Student: The target is thioredoxin domain-containing protein 17 from Trichoplax, or possibly one domain of it: MARLAVVGLKELLQVIAENKSRYTTIFVKYYGDYDDHGLSWCPDCVKAEPIIDKIFSELKDNVLLVSCAVGDRPKWKDQENEFRKHEIIQLKSIPTLIEWGTVRYFT

The starting nanobody, numbered sequentially along its chain, is: QVQLVESGGGLVRPGGSLRLSCAASGSISDSSFLGWYRQAPGKQRELVARISLFGSTKYADSVKGRFTISRDNAKNAVYLQMNSLKPEDTAVYYCNALDAFSPSDSYWGQGTQVTVSS

Tutor: All structures and binding effects here are computed and would need confirming by experiment.

Student: The first round swaps the binder's aspartate 30 to leucine. In CDR1, Asp30 rests on the target's Leu4 and pairs backbones with Ala5. Does this sacrifice binding strength?

Tutor: Yes, predicted strength is sacrificed. Leucine still touches Leu4, and the backbone hydrogen bond goes, though that need not be the cause.

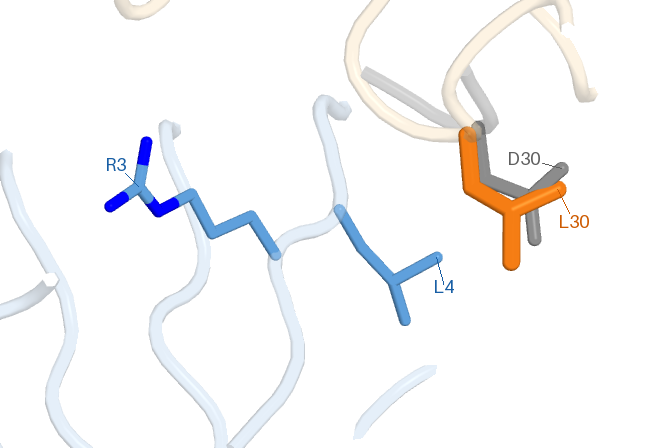
Aspartate 30 to leucine beside Arg3 and Leu4, with the old side chain gray, the new one orange and target residues blue. These views use one predicted model apiece and draw its polar contacts as dashes; some don't hold up in repeat predictions, and the text doesn't count them.

Student: What's the verdict on serine 102 to arginine, at a CDR3 position with no steady target contact?

Tutor: Neutral, with predicted binding about unchanged. Arginine forms a salt bridge with the target's Asp53 but also nears its positive Arg3, so attraction and repulsion may cancel.

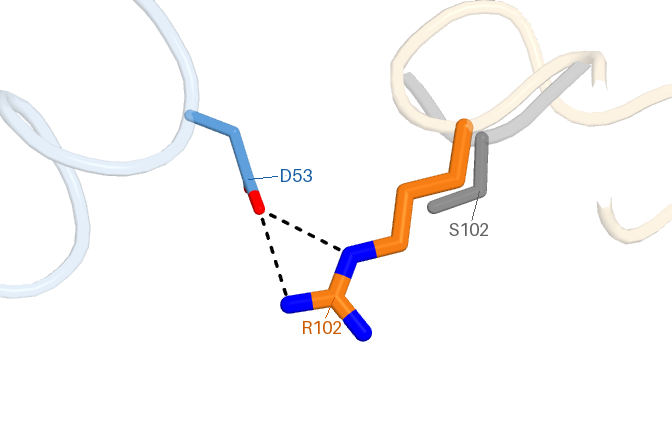
Serine 102 to arginine, with the target's Asp53.

Student: In CDR2, Ser56 touches the target's Val7 and hydrogen-bonds to Glu11. Would serine 56 to threonine outcompete the working design?

Tutor: Plausibly not; the models look evenly matched. Threonine keeps the hydroxyl and makes the same contacts.

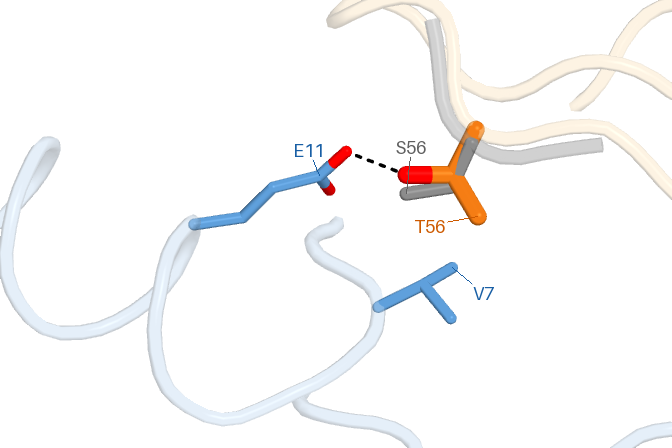
Serine 56 to threonine, with the target's Val7 and Glu11.

Student: Phe101 in CDR3 lies against the target's Arg3, Leu65 and Ser67. Is binding better after phenylalanine 101 to glutamine, or not?

Tutor: It's predicted to be worse. Glutamine hydrogen-bonds to Arg3, Ser67 and the backbone of Leu4 and Leu65, while the binder's Ser102 reaches the target's Asp53. Polar groups must shed water to make such bonds, so they probably cannot repay the loss of the ring's packing.

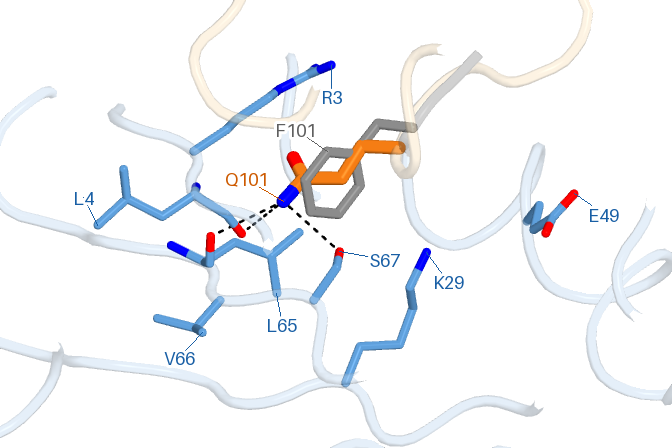
Phenylalanine 101 to glutamine, with target residues including Arg3, Leu65 and Ser67.

Student: Next come arginine 50 to phenylalanine and phenylalanine 54 to tyrosine, both in CDR2. Arg50 bonds to the target's backbone at Tyr34 and Asp35, and Phe54 covers Val6, Glu11 and Val15. Does the pair sacrifice strength?

Tutor: Yes, heavily, in the prediction, and no reliable binding arrangement emerges. Removing arginine's hydrogen bonds or adding a hydroxyl near the valines could be responsible; this round cannot separate them.

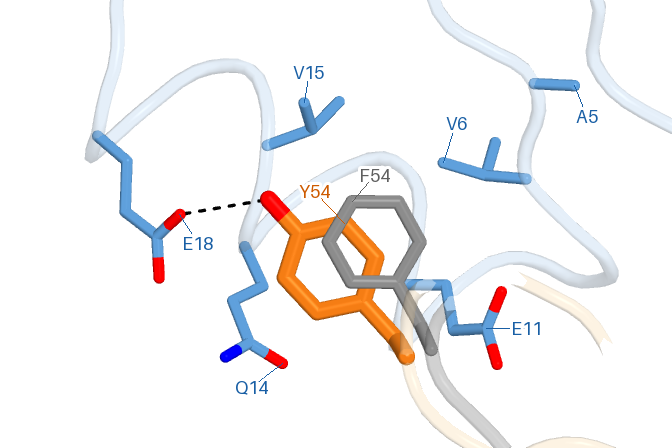
Phenylalanine 54 to tyrosine, with target residues including Val6, Glu11 and Val15.

Student: What's the verdict on phenylalanine 33 to valine? That CDR1 ring contacts the target's Ala5, Val7 and Tyr34.

Tutor: Unfavourable, with far weaker predicted binding and no dependable placement. Valine is probably too short to span the strand residues and the loop tyrosine.

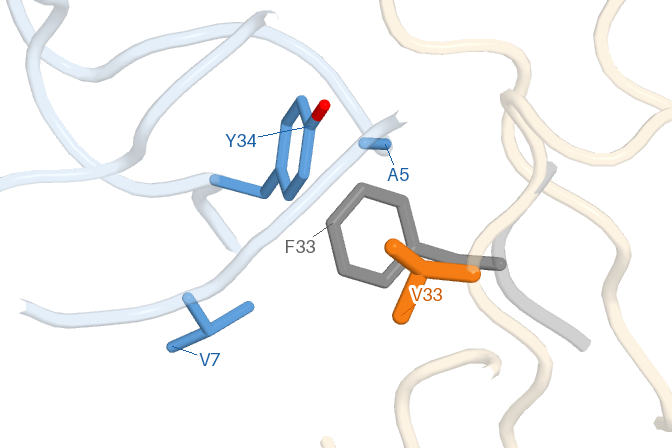
Phenylalanine 33 to valine, with the target's Ala5, Val7 and Tyr34.

Student: Ser31 in CDR1 sits against the target's Arg3 and Leu4. Would serine 31 to asparagine outcompete the working design?

Tutor: No, it would plausibly lose by a wide margin. The model cannot place it with confidence; perhaps the larger side chain fits poorly against that strand.

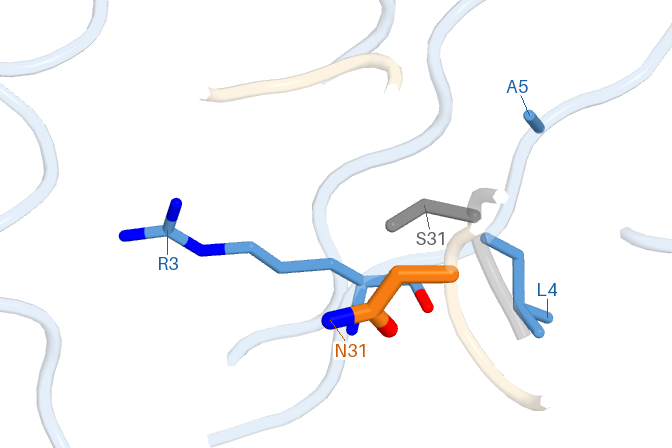
Serine 31 to asparagine, with the target's Arg3, Leu4 and Ala5.

Student: Now serine 52 to threonine joins serine 102 to arginine. Ser52 in CDR2 only grazes the target's Val7 and Glu11, and Ser102 has no steady partner. Is binding better, or not?

Tutor: Better, yes, as computed, and this becomes the working design. Thr52 packs against Val7 and hydrogen-bonds to Glu11, while Arg102 again bridges to Asp53 near Arg3. The binder's Arg50 trades its backbone bonds for a salt bridge with the target's Asp33. Binder Phe54 reaches target Leu4, and Lys58 bonds to the target's Tyr34 backbone, though Asp30 loses its bond to Ala5. Since arginine alone is neutral, threonine likely drives the gain, possibly with arginine's help.

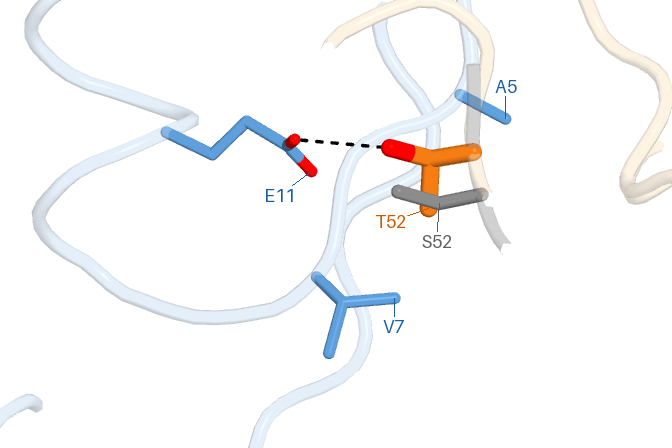
Serine 52 to threonine, with the target's Ala5, Val7 and Glu11.

Student: Pro103 in CDR3 leans on the target's Tyr34 and Glu49. Does proline 103 to isoleucine sacrifice strength?

Tutor: Yes, modelled binding weakens. Isoleucine touches the target's Tyr31 and Val46, its backbone bonds to Tyr34 and Glu49, and the framework gains contacts with His37 and Gly38. But the binder's Lys58 and Ala100 lose their bonds to Tyr34, and Ser31 leaves the target's Leu4. Proline's rigidity may help hold the loop in position.

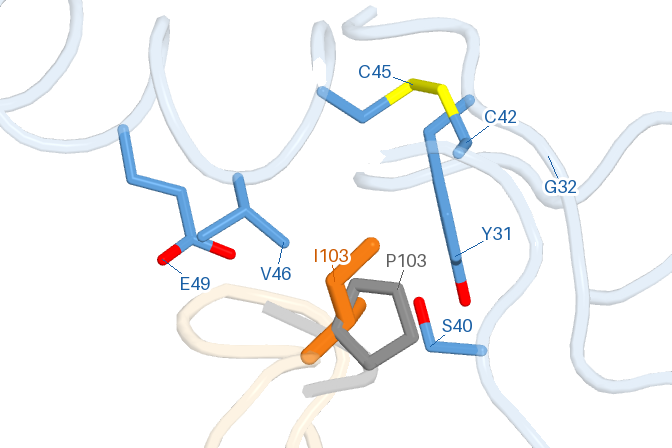
Proline 103 to isoleucine, with the old binder overlaid on the new pose and target residues including Tyr31, Val46 and Glu49.

Student: What's the verdict on serine 31 to glycine with arginine 102 to proline? Those residues meet the target at Arg3 and Leu4, and at Asp53, respectively.

Tutor: Strongly unfavourable in the prediction, with no trustworthy pose. Glycine removes a packing side chain, while proline removes the salt bridge and constrains the backbone. Either could matter.

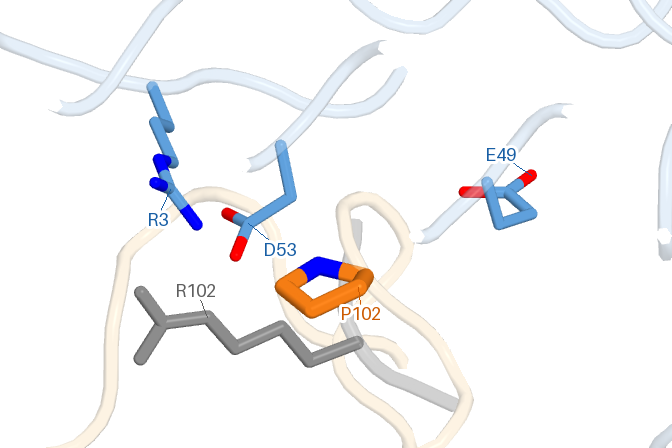
Arginine 102 to proline, with the target's Arg3, Glu49 and Asp53.

Student: In CDR3, Ala100 hydrogen-bonds through its backbone to the target's Lys29 and Tyr34. Would alanine 100 to leucine outcompete the working design?

Tutor: No, it is expected to lose badly, and its placement is uncertain. A backbone lying that close probably leaves little room for a bulky side chain.

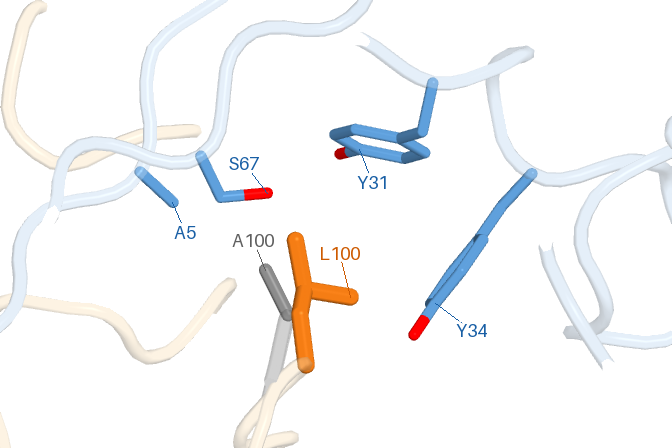
Alanine 100 to leucine, with the target's Ala5, Tyr31, Tyr34 and Ser67.

Student: Is binding better after aspartate 30 to asparagine plus arginine 102 to aspartate, or not? Asp30 touches the target's Leu4, and Arg102 pairs with its Asp53.

Tutor: It's worse, by the prediction. Asn30 only brushes the target's Arg3, Leu4 and Ala5, and Asp102 puts a negative charge beside Asp53. Looser packing and repulsion may both contribute.

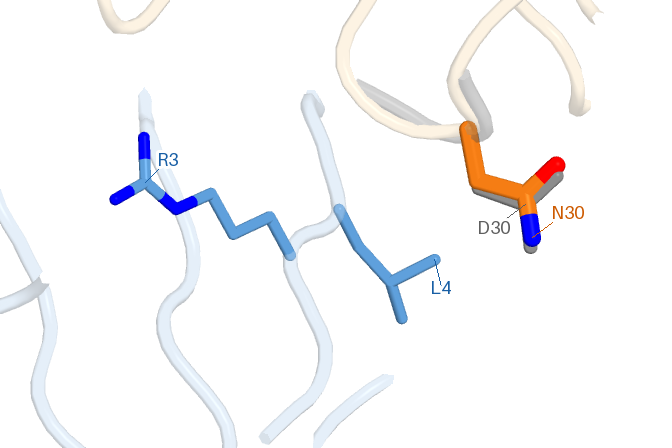
Aspartate 30 to asparagine, with the target's Arg3 and Leu4.

Student: Serine 56 to threonine returns, now alongside Thr52 and Arg102. Here Ser56 bonds to the target's Glu11 through both backbone and side chain. Does the swap sacrifice strength?

Tutor: No, predicted strength improves, and Thr56 joins the working design. It keeps both bonds and adds packing on Val7. Serine lacks that contact in this setting but has it in the starting design, which may explain why the same swap is neutral there.

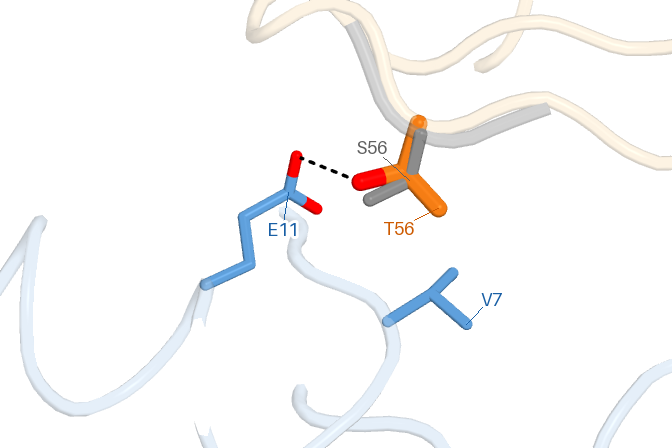
Serine 56 to threonine, with the target's Val7 and Glu11.

Student: What's the verdict on threonine 52 to serine? Thr52 packs against the target's Val7 and Glu11 and hydrogen-bonds to the latter.

Tutor: Unfavourable, with weaker computed binding. Serine keeps the hydrogen bond but loses the packing. The binder's Asp30 and Arg50 regain their bonds to the target's backbone, while framework Gln44, Arg45 and Leu47 lose contacts with the target's His37 and Asp36. This isolates position 52, suggesting that its methyl group helps seat the binder.

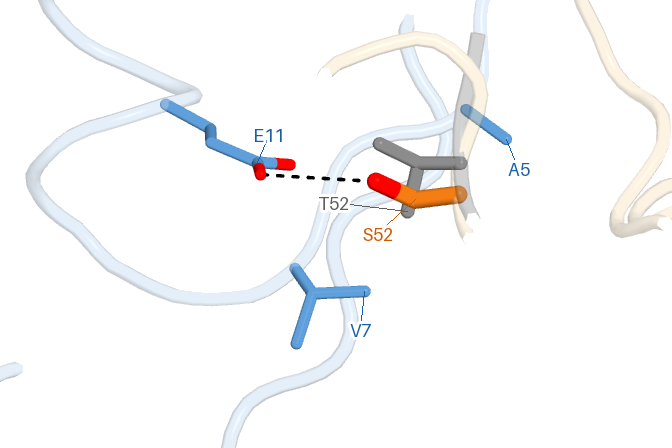
Threonine 52 to serine, with the target's Ala5, Val7 and Glu11.

Student: Would aspartate 30 to leucine together with threonine 52 to serine outcompete the working design? Asp30 rests on the target's Leu4, and Thr52 on Val7 and Glu11.

Tutor: No, the prediction puts it far behind. Ser52 again keeps only its hydrogen bond, the framework loses contacts with the target's His37, and Ser31 slips off Leu4. Leu30 touches Leu4 and does pair backbones with Ala5, so losing that bond cannot be leucine's whole problem. The contacts leave its cost unexplained.

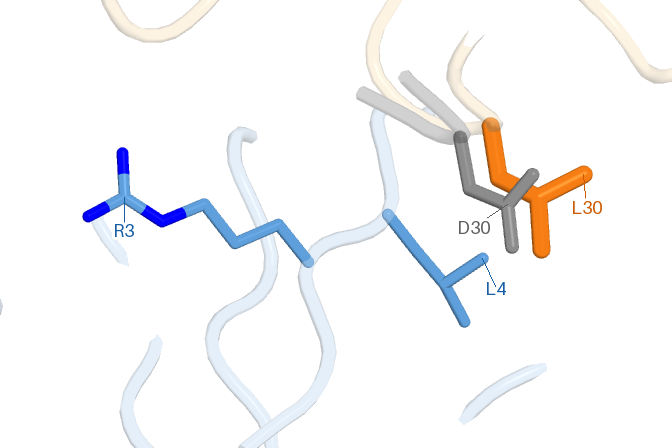
Aspartate 30 to leucine, with the target's Arg3 and Leu4.

Student: In CDR3, Leu98 touches the target's Tyr34, and Phe101 covers Arg3, Leu65, Val66 and Ser67. Is binding better after leucine 98 to isoleucine and phenylalanine 101 to leucine, or not?

Tutor: It's predicted to be much worse, with no convincing complex. Both swaps stay hydrophobic, so shape probably matters, though neither can be blamed alone.

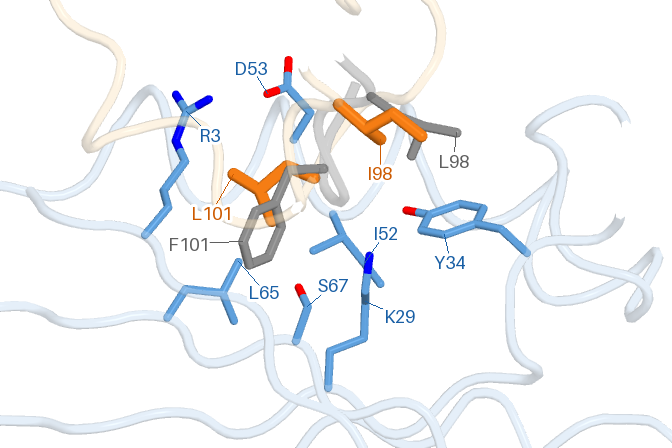
Leucine 98 to isoleucine and phenylalanine 101 to leucine, with target residues including Arg3, Tyr34, Leu65 and Ser67.

Student: Ser104 in CDR3 has no steady target contact. Does serine 104 to glycine sacrifice strength?

Tutor: Yes, predicted strength drops. Glycine has no steady contact either. The binder's Arg45 loses its bond to the target's His37, while Arg50 regains one to Tyr34. Extra loop flexibility may be the cost, but the contacts don't establish it.

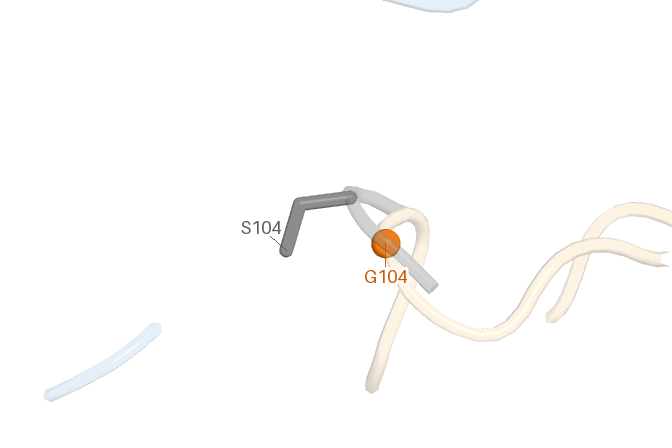
Serine 104 to glycine, with no target residue near enough to draw.

Student: Which design is best overall?

Tutor: The one carrying Thr52, Thr56 and Arg102. It is predicted to bind better than the start, with moderate confidence in its interface: QVQLVESGGGLVRPGGSLRLSCAASGSISDSSFLGWYRQAPGKQRELVARITLFGTTKYADSVKGRFTISRDNAKNAVYLQMNSLKPEDTAVYYCNALDAFRPSDSYWGQGTQVTVSS

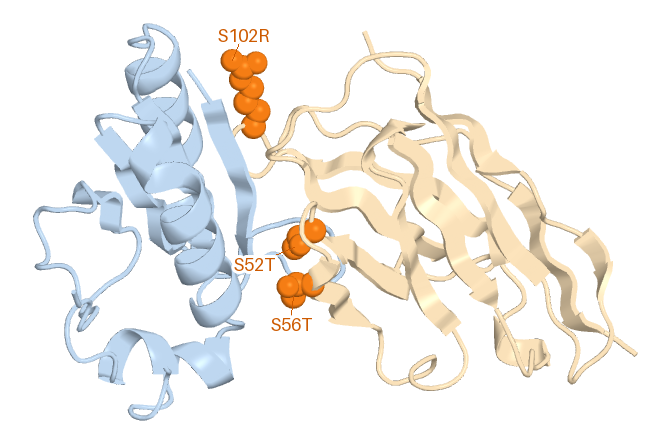
The final complex, with the target pale blue, the binder pale orange and the changed side chains as orange spheres.

Student: What does this target want from a binder?

Tutor: The predictions favor threonines at binder positions 52 and 56, each offering packing to the target's Val7 and a hydrogen bond to Glu11. They favor phenylalanine at 33, spanning the target's Ala5, Val7 and Tyr34, and at 101, over Arg3 and Leu65 to Ser67. Small residues suit the close approaches, serine at 31 and alanine at 100, while Asp30, Pro103 and Ser104 fare better than their replacements. The binder's Arg50, Phe54 and Leu98 also carry contacts, but are only tested in paired swaps. Arg102 complements the target's Asp53, without a demonstrated benefit of its own.

The models argue against shrinking those rings, crowding the tight positions or loosening CDR3, and perhaps against negative charge beside the target's Asp53. Here, extra hydrogen bonds are not predicted to make up for lost packing.